Substitutions in a minibinder directed at Hcp

The target is Hcp, the needle protein of a type VI secretion system, from a Porphyromonadaceae bacterium. The site comprises a β-strand running from Glu24 to Pro33, the segment from Leu7 to Ala12, and a largely hydrophobic surface that includes Ile44, Phe78, Val86, Leu87 and Leu122.

Target sequence: MLNLLPLAHINAKFILDGKNYDVEHFRIGLAQPTDHKGQPQHEIKGGQINITLSHIADDNLYQWAKTSTLTKGGTVLFQTDLGITVLCVIFENAYCINLLRDIDAVKGSSTTLTISAEKISLNGLEHDNFWPDK

Starting design, an 88-residue minibinder: HDPNKALIIKAKATLQVEKLDDGGSKNTLTVDITLKLVPKEEAAKLPPVEVEVKMPIDGEESPEIKAMREIFTIFANFFLKLAELAQQ

Structure prediction before any mutation:
Amino acid sequence: MLNLLPLAHINAKFILDGKNYDVEHFRIGLAQPTDHKGQPQHEIKGGQINITLSHIADDNLYQWAKTSTLTKGGTVLFQTDLGITVLCVIFENAYCINLLRDIDAVKGSSTTLTISAEKISLNGLEHDNFWPDK
Amino acid sequence: HDPNKALIIKAKATLQVEKLDDGGSKNTLTVDITLKLVPKEEAAKLPPVEVEVKMPIDGEESPEIKAMREIFTIFANFFLKLAELAQQ
């Protein structure tokens, strides 16, 4: 079916340990990609991700941030309001190296995580093969 | 779900390549994506989507640069889709 969809809105979610967090800003910085000898084409090794949540952090995020030896895998998912995935960013073996809480009496609270991941994978709109059964 | 708010999207991607003294290279990709709900009266004064993409102009296409350009292209295609969705 042709998708001249009136998709006016998109959202971003951060998924960690089965919990969903609302994302208002995503930043990824990569340096010197690993590209030789058996590396997946879209797989990125070593990188920093910044995720700003539109709310306060829960205990799960604080425990990750304060435990310097704890690694986790997680997903940042960009979807339309109809649930169509436009970009999926997956990180593995990642440390949370900073958690910054911003409290504004007018604008509300936000939380910024700095994440250092051993492996980052990118899945784009090519995962549309999940679509037909929506 | 606030009916008085609209989504504003800002997206920027920059790829820079720096050659090092030892013949290697340092490739830096930076991507920023902001998805922010703002009041509709403020949204009317802003473009719904802002996209900025920067690439190196010249240079040898080494395997490292080619791989980074492929990653950059994934984000660039995503940015184009964001712009398409916001105009609908």

The starting binder pairs its second strand with the target strand through backbone hydrogen bonds and rests its second helix on the hydrophobic surface. All structures and binding effects described here are computed, not measured. Each candidate is made from, and compared with, the best design so far, called the parent.

(1) Ile9Gln + Asn27Asp + Glu64Ile gives a much poorer predicted binder. Binder residue 9 has no lasting target contact before or after, residue 27 keeps its backbone bond to target Gln32, and Ile64 only grazes that glutamine. The binder shifts, bringing its Lys5 to target His9 and Asp81 while its Leu35 leaves target Ala12 and Phe78. The lost packing may matter, but no single substitution can be blamed.

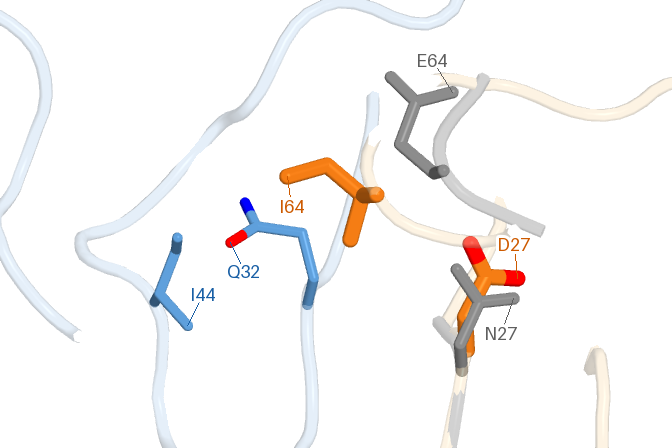
Glu64Ile and Asn27Asp near target Gln32 and Ile44, with the parent overlaid on the new pose; old side chains are gray, new ones orange and target residues blue. Here and below, any dashes link polar atoms that lie close in one sampled model; some don't hold up in repeat predictions, and the text doesn't count them.

(2) Leu20Val + Leu35Gln is predicted to weaken binding greatly. The candidate cannot be placed reliably on the target. In the parent, binder Leu20 makes no consistent contact, whereas Leu35 of the pairing strand lies against target Asn11, Ala12 and Phe78. A polar amide in that spot is the likelier cause, although it is not tested alone.

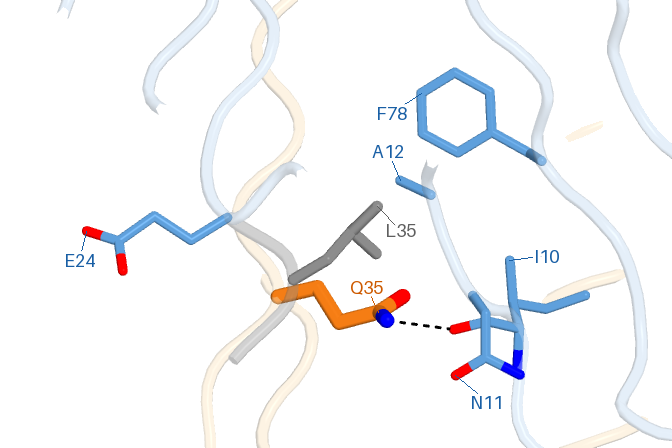
Leu35Gln with target Ile10, Asn11, Ala12, Glu24 and Phe78.

(3) With Phe78Glu, predicted affinity is lower. The binder's phenylalanine projects from the second helix onto target Phe78, Val86 and Leu87; the glutamate holds none of these contacts, and the pose changes. A carboxylate is costly to remove from water and probably cannot replace an aromatic ring on this nonpolar patch.

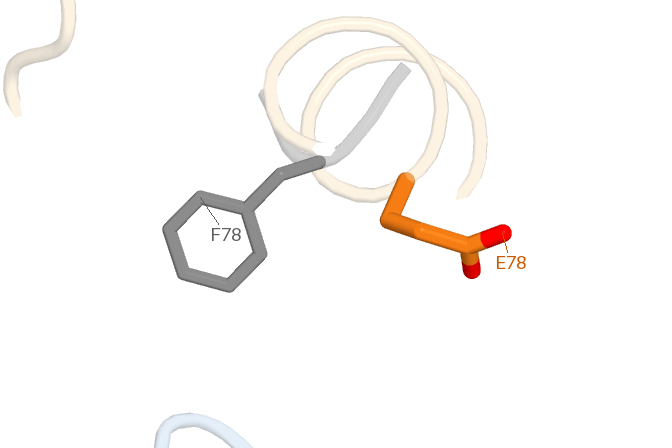
The binder's Phe78Glu, with the parent overlaid on the new pose.

(4) Leu37Trp + Ala86Met makes the modelled interaction stronger. Binder Leu37 has no persistent target contact and Ala86 only brushes target Leu7, whereas both new side chains reach target His9, one from the strand and one from the helix. Binder Ile9 and Leu35 also settle against target Ile10, although Leu35 leaves target Phe78 and binder Leu85 leaves target Leu7. Larger side chains plausibly cover this end of the site better, but their contributions cannot be separated. Both are carried forward.

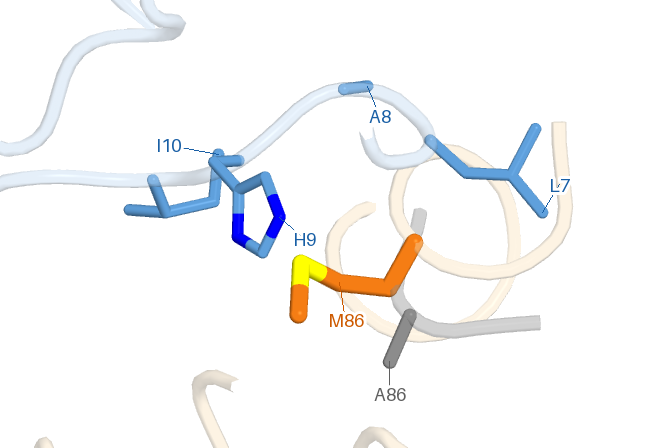
Ala86Met beside target Leu7, Ala8, His9 and Ile10.

(5) Ile9Met is predicted to destabilize the complex markedly. Either side chain at this first-strand position touches target Ile10. Elsewhere, binder Leu82 gains target Val86 and binder Lys81 loses target Leu125. These contacts do not explain so large an effect; the rigid, β-branched isoleucine may support the strand better than flexible methionine.

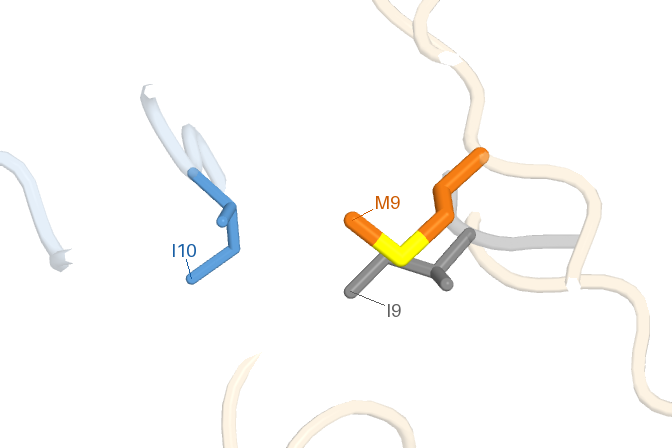
Ile9Met next to target Ile10.

(6) Predicted affinity is far lower for Thr30Leu + Phe75Leu + Gln87Val. Binder Phe75 spans target Ile28, Leu87 and Leu122, and the smaller leucine no longer reaches Ile28. The binder's new Leu30 leans on target Arg27, while its residue 87 remains uninvolved. Added contacts along the pairing strand come with losses at binder Ile71, Lys81 and Met86. Underpacking beneath the helix is a reasonable explanation, though Phe75Leu is not isolated.

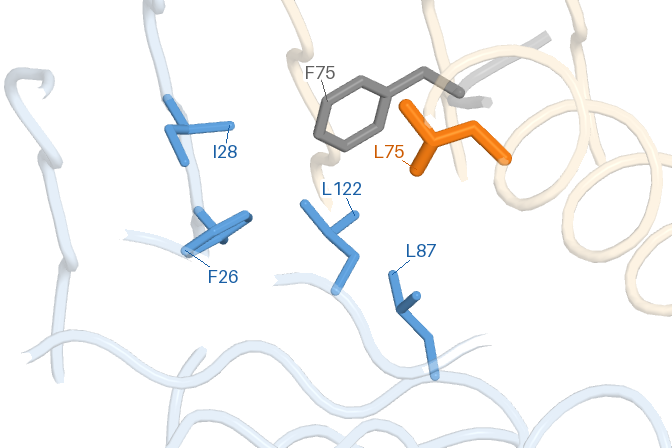
Phe75Leu among target Phe26, Ile28, Leu87 and Leu122.

(7) Ile74Glu yields a poorer predicted binder. In the parent, this helix residue has no stable target contact, and the glutamate merely skims target Leu122 and Leu125. Binder Lys81 and Met86 lose target Leu125 and His9, respectively. A charge beside two leucines may be unfavorable, but the direct evidence is thin.

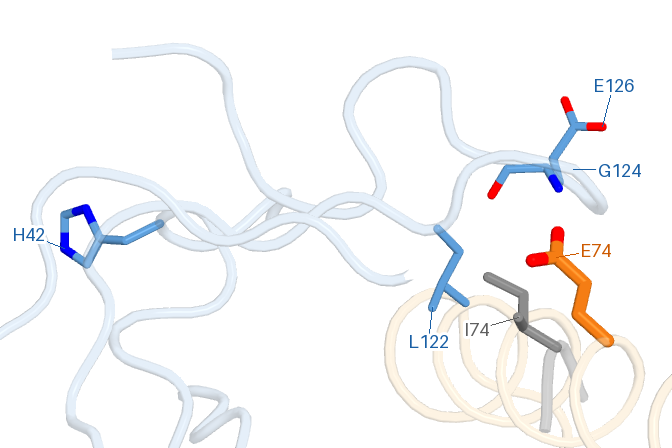
Ile74Glu with target His42, Leu122, Gly124 and Glu126.

(8) The modelled interaction gets weaker with Leu7Arg + Gln88Met. Binder Leu7, on the first strand, lies against target His9 and Ile10; arginine instead forms hydrogen bonds to the Ile10 backbone and to Asn11 of the target. Binder residue 88 has no regular partner in either form. The new polar bonds apparently fail to repay the lost nonpolar packing, though an effect of Gln88Met is not excluded.

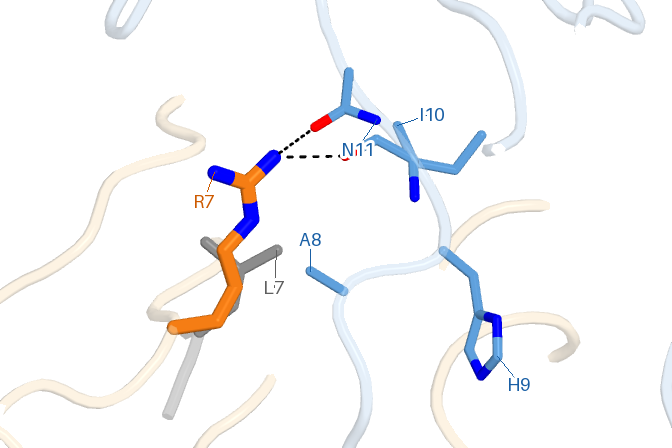
The binder's Leu7Arg beside target Ala8, His9, Ile10 and Asn11.

(9) Leu35Tyr is predicted to weaken binding substantially. Tyrosine retains the backbone bond to target Glu24 and the packing with target Ile10, Asn11 and Ala12, and adds target Phe78. However, binder Leu7 loses target Ile10 and binder Met86 loses target His9. Together with candidate 2, this suggests that position 35 tolerates added polarity or bulk poorly, even when the side chain touches more of the target.

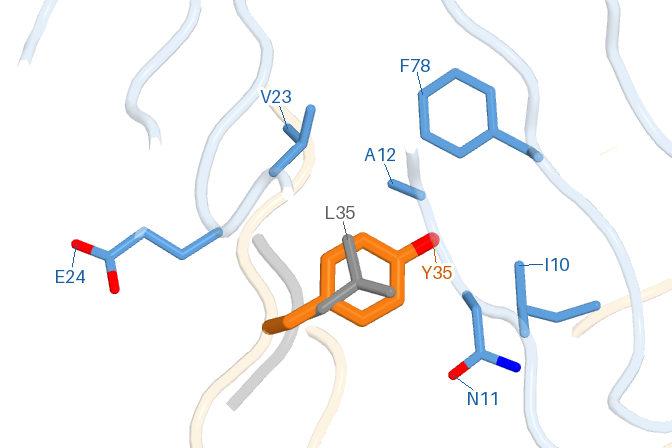
Leu35Tyr with target Ile10, Asn11, Ala12, Glu24 and Phe78.

(10) Asn27His leaves predicted affinity essentially unchanged. The parent's asparagine sits loosely by target Leu30, Ala31 and Gln32, whereas the histidine forms a backbone bond with Gln32, and binder Ser25 bonds to target Thr34. Packing lost at binder Lys81 and Met86 may offset these gains. The parent is retained.

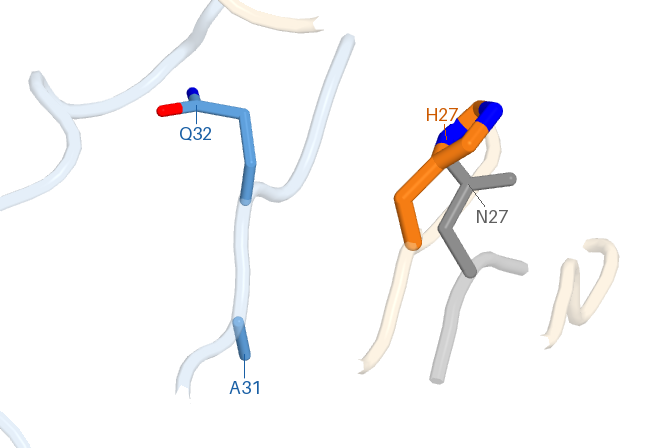
Asn27His near target Ala31 and Gln32.

(11) Val31Thr + Met86Gln produces a far poorer predicted binder. Binder Thr31 preserves valine's backbone bond and packing with target Ile28, but brings a hydroxyl to a hydrophobic contact. Binder Gln86 gives up target His9 and only grazes target Ala8. Greater polarity at either position could be responsible.

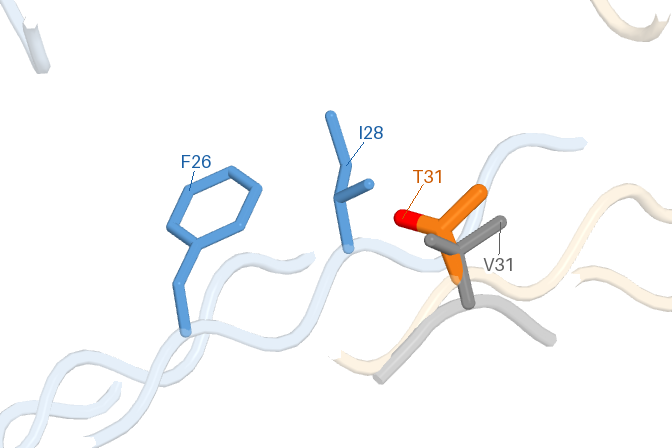
Val31Thr with target Phe26 and Ile28.

(12) Ile9Tyr + Ile71Val is predicted to destabilize the complex. Binder Tyr9 still touches target Ile10 and adds a hydrogen bond to its backbone, but binder Leu7 loses that residue. On the helix, the shorter Val71 exchanges target Leu30 and Ile44 for Leu122, and the binder moves. Either isoleucine may be needed to hold the parent's fit.

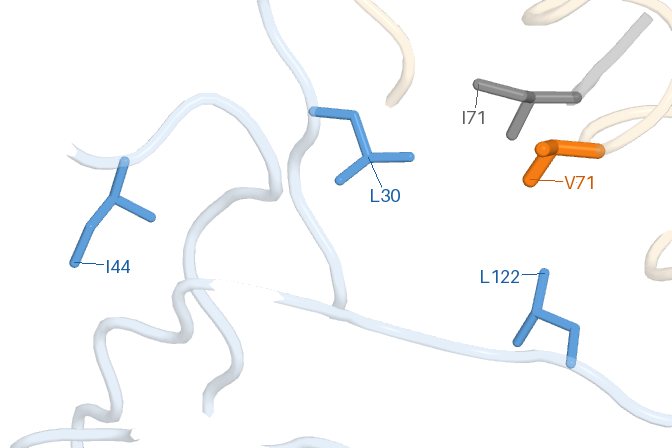
Ile71Val with target Leu30, Ile44 and Leu122.

(13) For Leu7Phe + Ser25Thr + Leu82Tyr, the modelled interaction is much weaker. No trustworthy pose emerges, so the new contacts are unknown. In the parent, binder Leu7 and Leu82 both press on target Ile10, while binder Ser25 scarcely meets target Gln32. Two aromatic rings may overcrowd the space around Ile10.

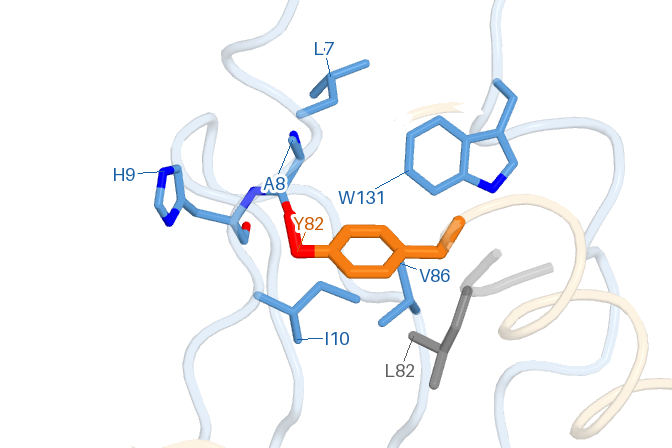
Leu82Tyr with target Leu7 to Ile10, Val86 and Trp131.

(14) Asn27Ala gives a better predicted binder. Alanine forms the backbone bond to target Gln32 that the parent's asparagine lacks, and binder Met86 moves from target His9 to Ile10. Histidine makes the same bond without benefit, so the bond alone is not the explanation. A small side chain may let the strands pair at less cost. This candidate becomes the parent.

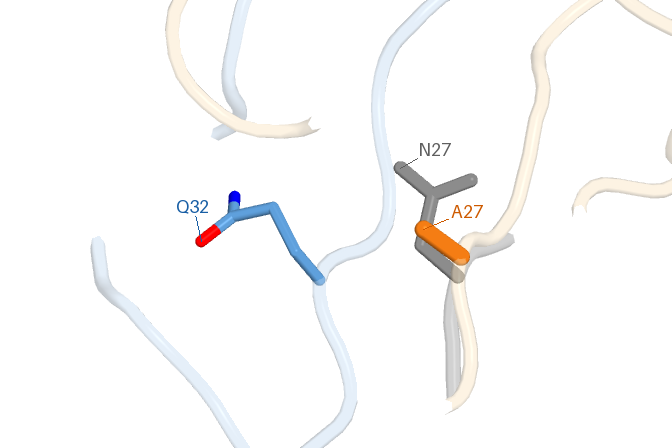
Asn27Ala beside target Gln32, with the parent overlaid on the new pose.

(15) With Ile33Val + Lys81Glu + Leu85Ile, predicted affinity is higher. Binder Val33 keeps the backbone bond to target Phe26 and the contact with target Phe78, and binder residue 81 stays against target Val86 despite its reversed charge. Binder Leu85 touches only Val86 of the target, whereas Ile85 also reaches Ile10 and Thr80. That broader packing is a plausible source of the gain, but the substitutions are not tested separately. All three pass into the new parent.

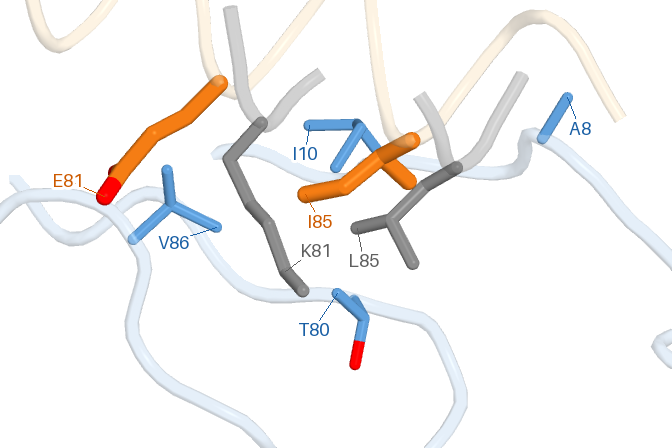
Leu85Ile and Lys81Glu with target Ala8, Ile10, Thr80 and Val86.

(16) Ser25Asp + Asp32Tyr + Met86Tyr is predicted to weaken binding. Binder residue 25 loses its backbone bond to target Thr34. Binder Tyr32 rests on target His25 and Arg27, forfeiting aspartate's hydrogen bond to the former and salt bridge to the latter. Binder Tyr86 bonds to the target backbone from Ala8 to Ile10, but binder residues 7, 9 and 86 all stop packing against Ile10. As in candidate 8, new hydrogen bonds seem not to compensate for what is lost.

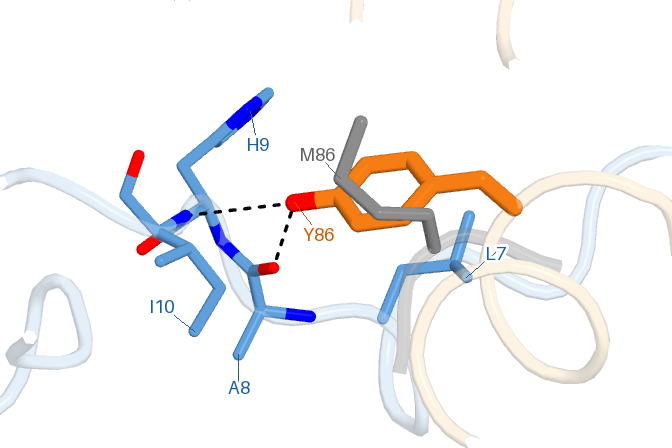
Met86Tyr beside target Leu7, Ala8, His9 and Ile10.

The best design overall is candidate 15, which carries Asn27Ala + Ile33Val + Leu37Trp + Lys81Glu + Leu85Ile + Ala86Met. It is a far better predicted binder than the starting design, and its interface is modelled with confidence.

Final sequence: HDPNKALIIKAKATLQVEKLDDGGSKATLTVDVTLKWVPKEEAAKLPPVEVEVKMPIDGEESPEIKAMREIFTIFANFFLELAEIMQQ

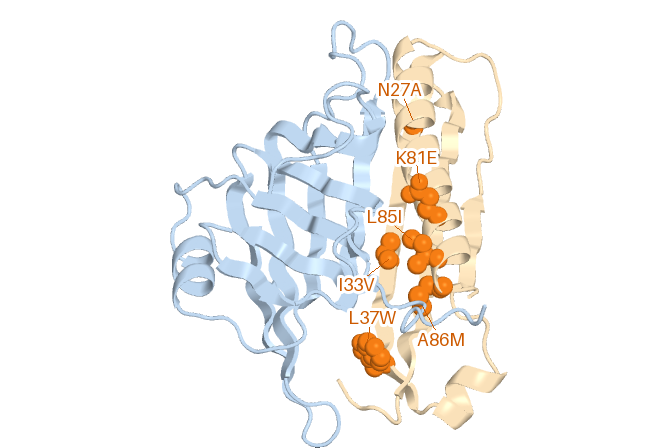
The final complex, with the target pale blue, the binder pale orange and side chains that differ from the start as orange spheres.

Against this target, the predictions favor a binder strand whose alternate residues from 25 to 35 pair with the target backbone from Thr34 to Glu24. Their preferred side chains are alanine at 27 and aliphatic ones at 29, 31, 33 and 35. On the strand's other face, binder Asp32 complements target His25 and Arg27. The helix covers the hydrophobic surface with binder Met68, Ile71, Ile74, Phe75 and Phe78. Target Ile10 is enclosed by binder Leu7, Ile9, Leu35, Leu82, Ile85 and Met86, with binder Trp37 on the adjacent target His9.

The predictions disfavor glutamate at binder positions 74 and 78, methionine at 9 and tyrosine at 35. Less certainly, because the substitutions come in groups, they disfavor shrinking binder residues 71 or 75, removing the salt bridge, and replacing the aliphatic packing around target Ile10 with aromatic or polar side chains, even when these add hydrogen bonds.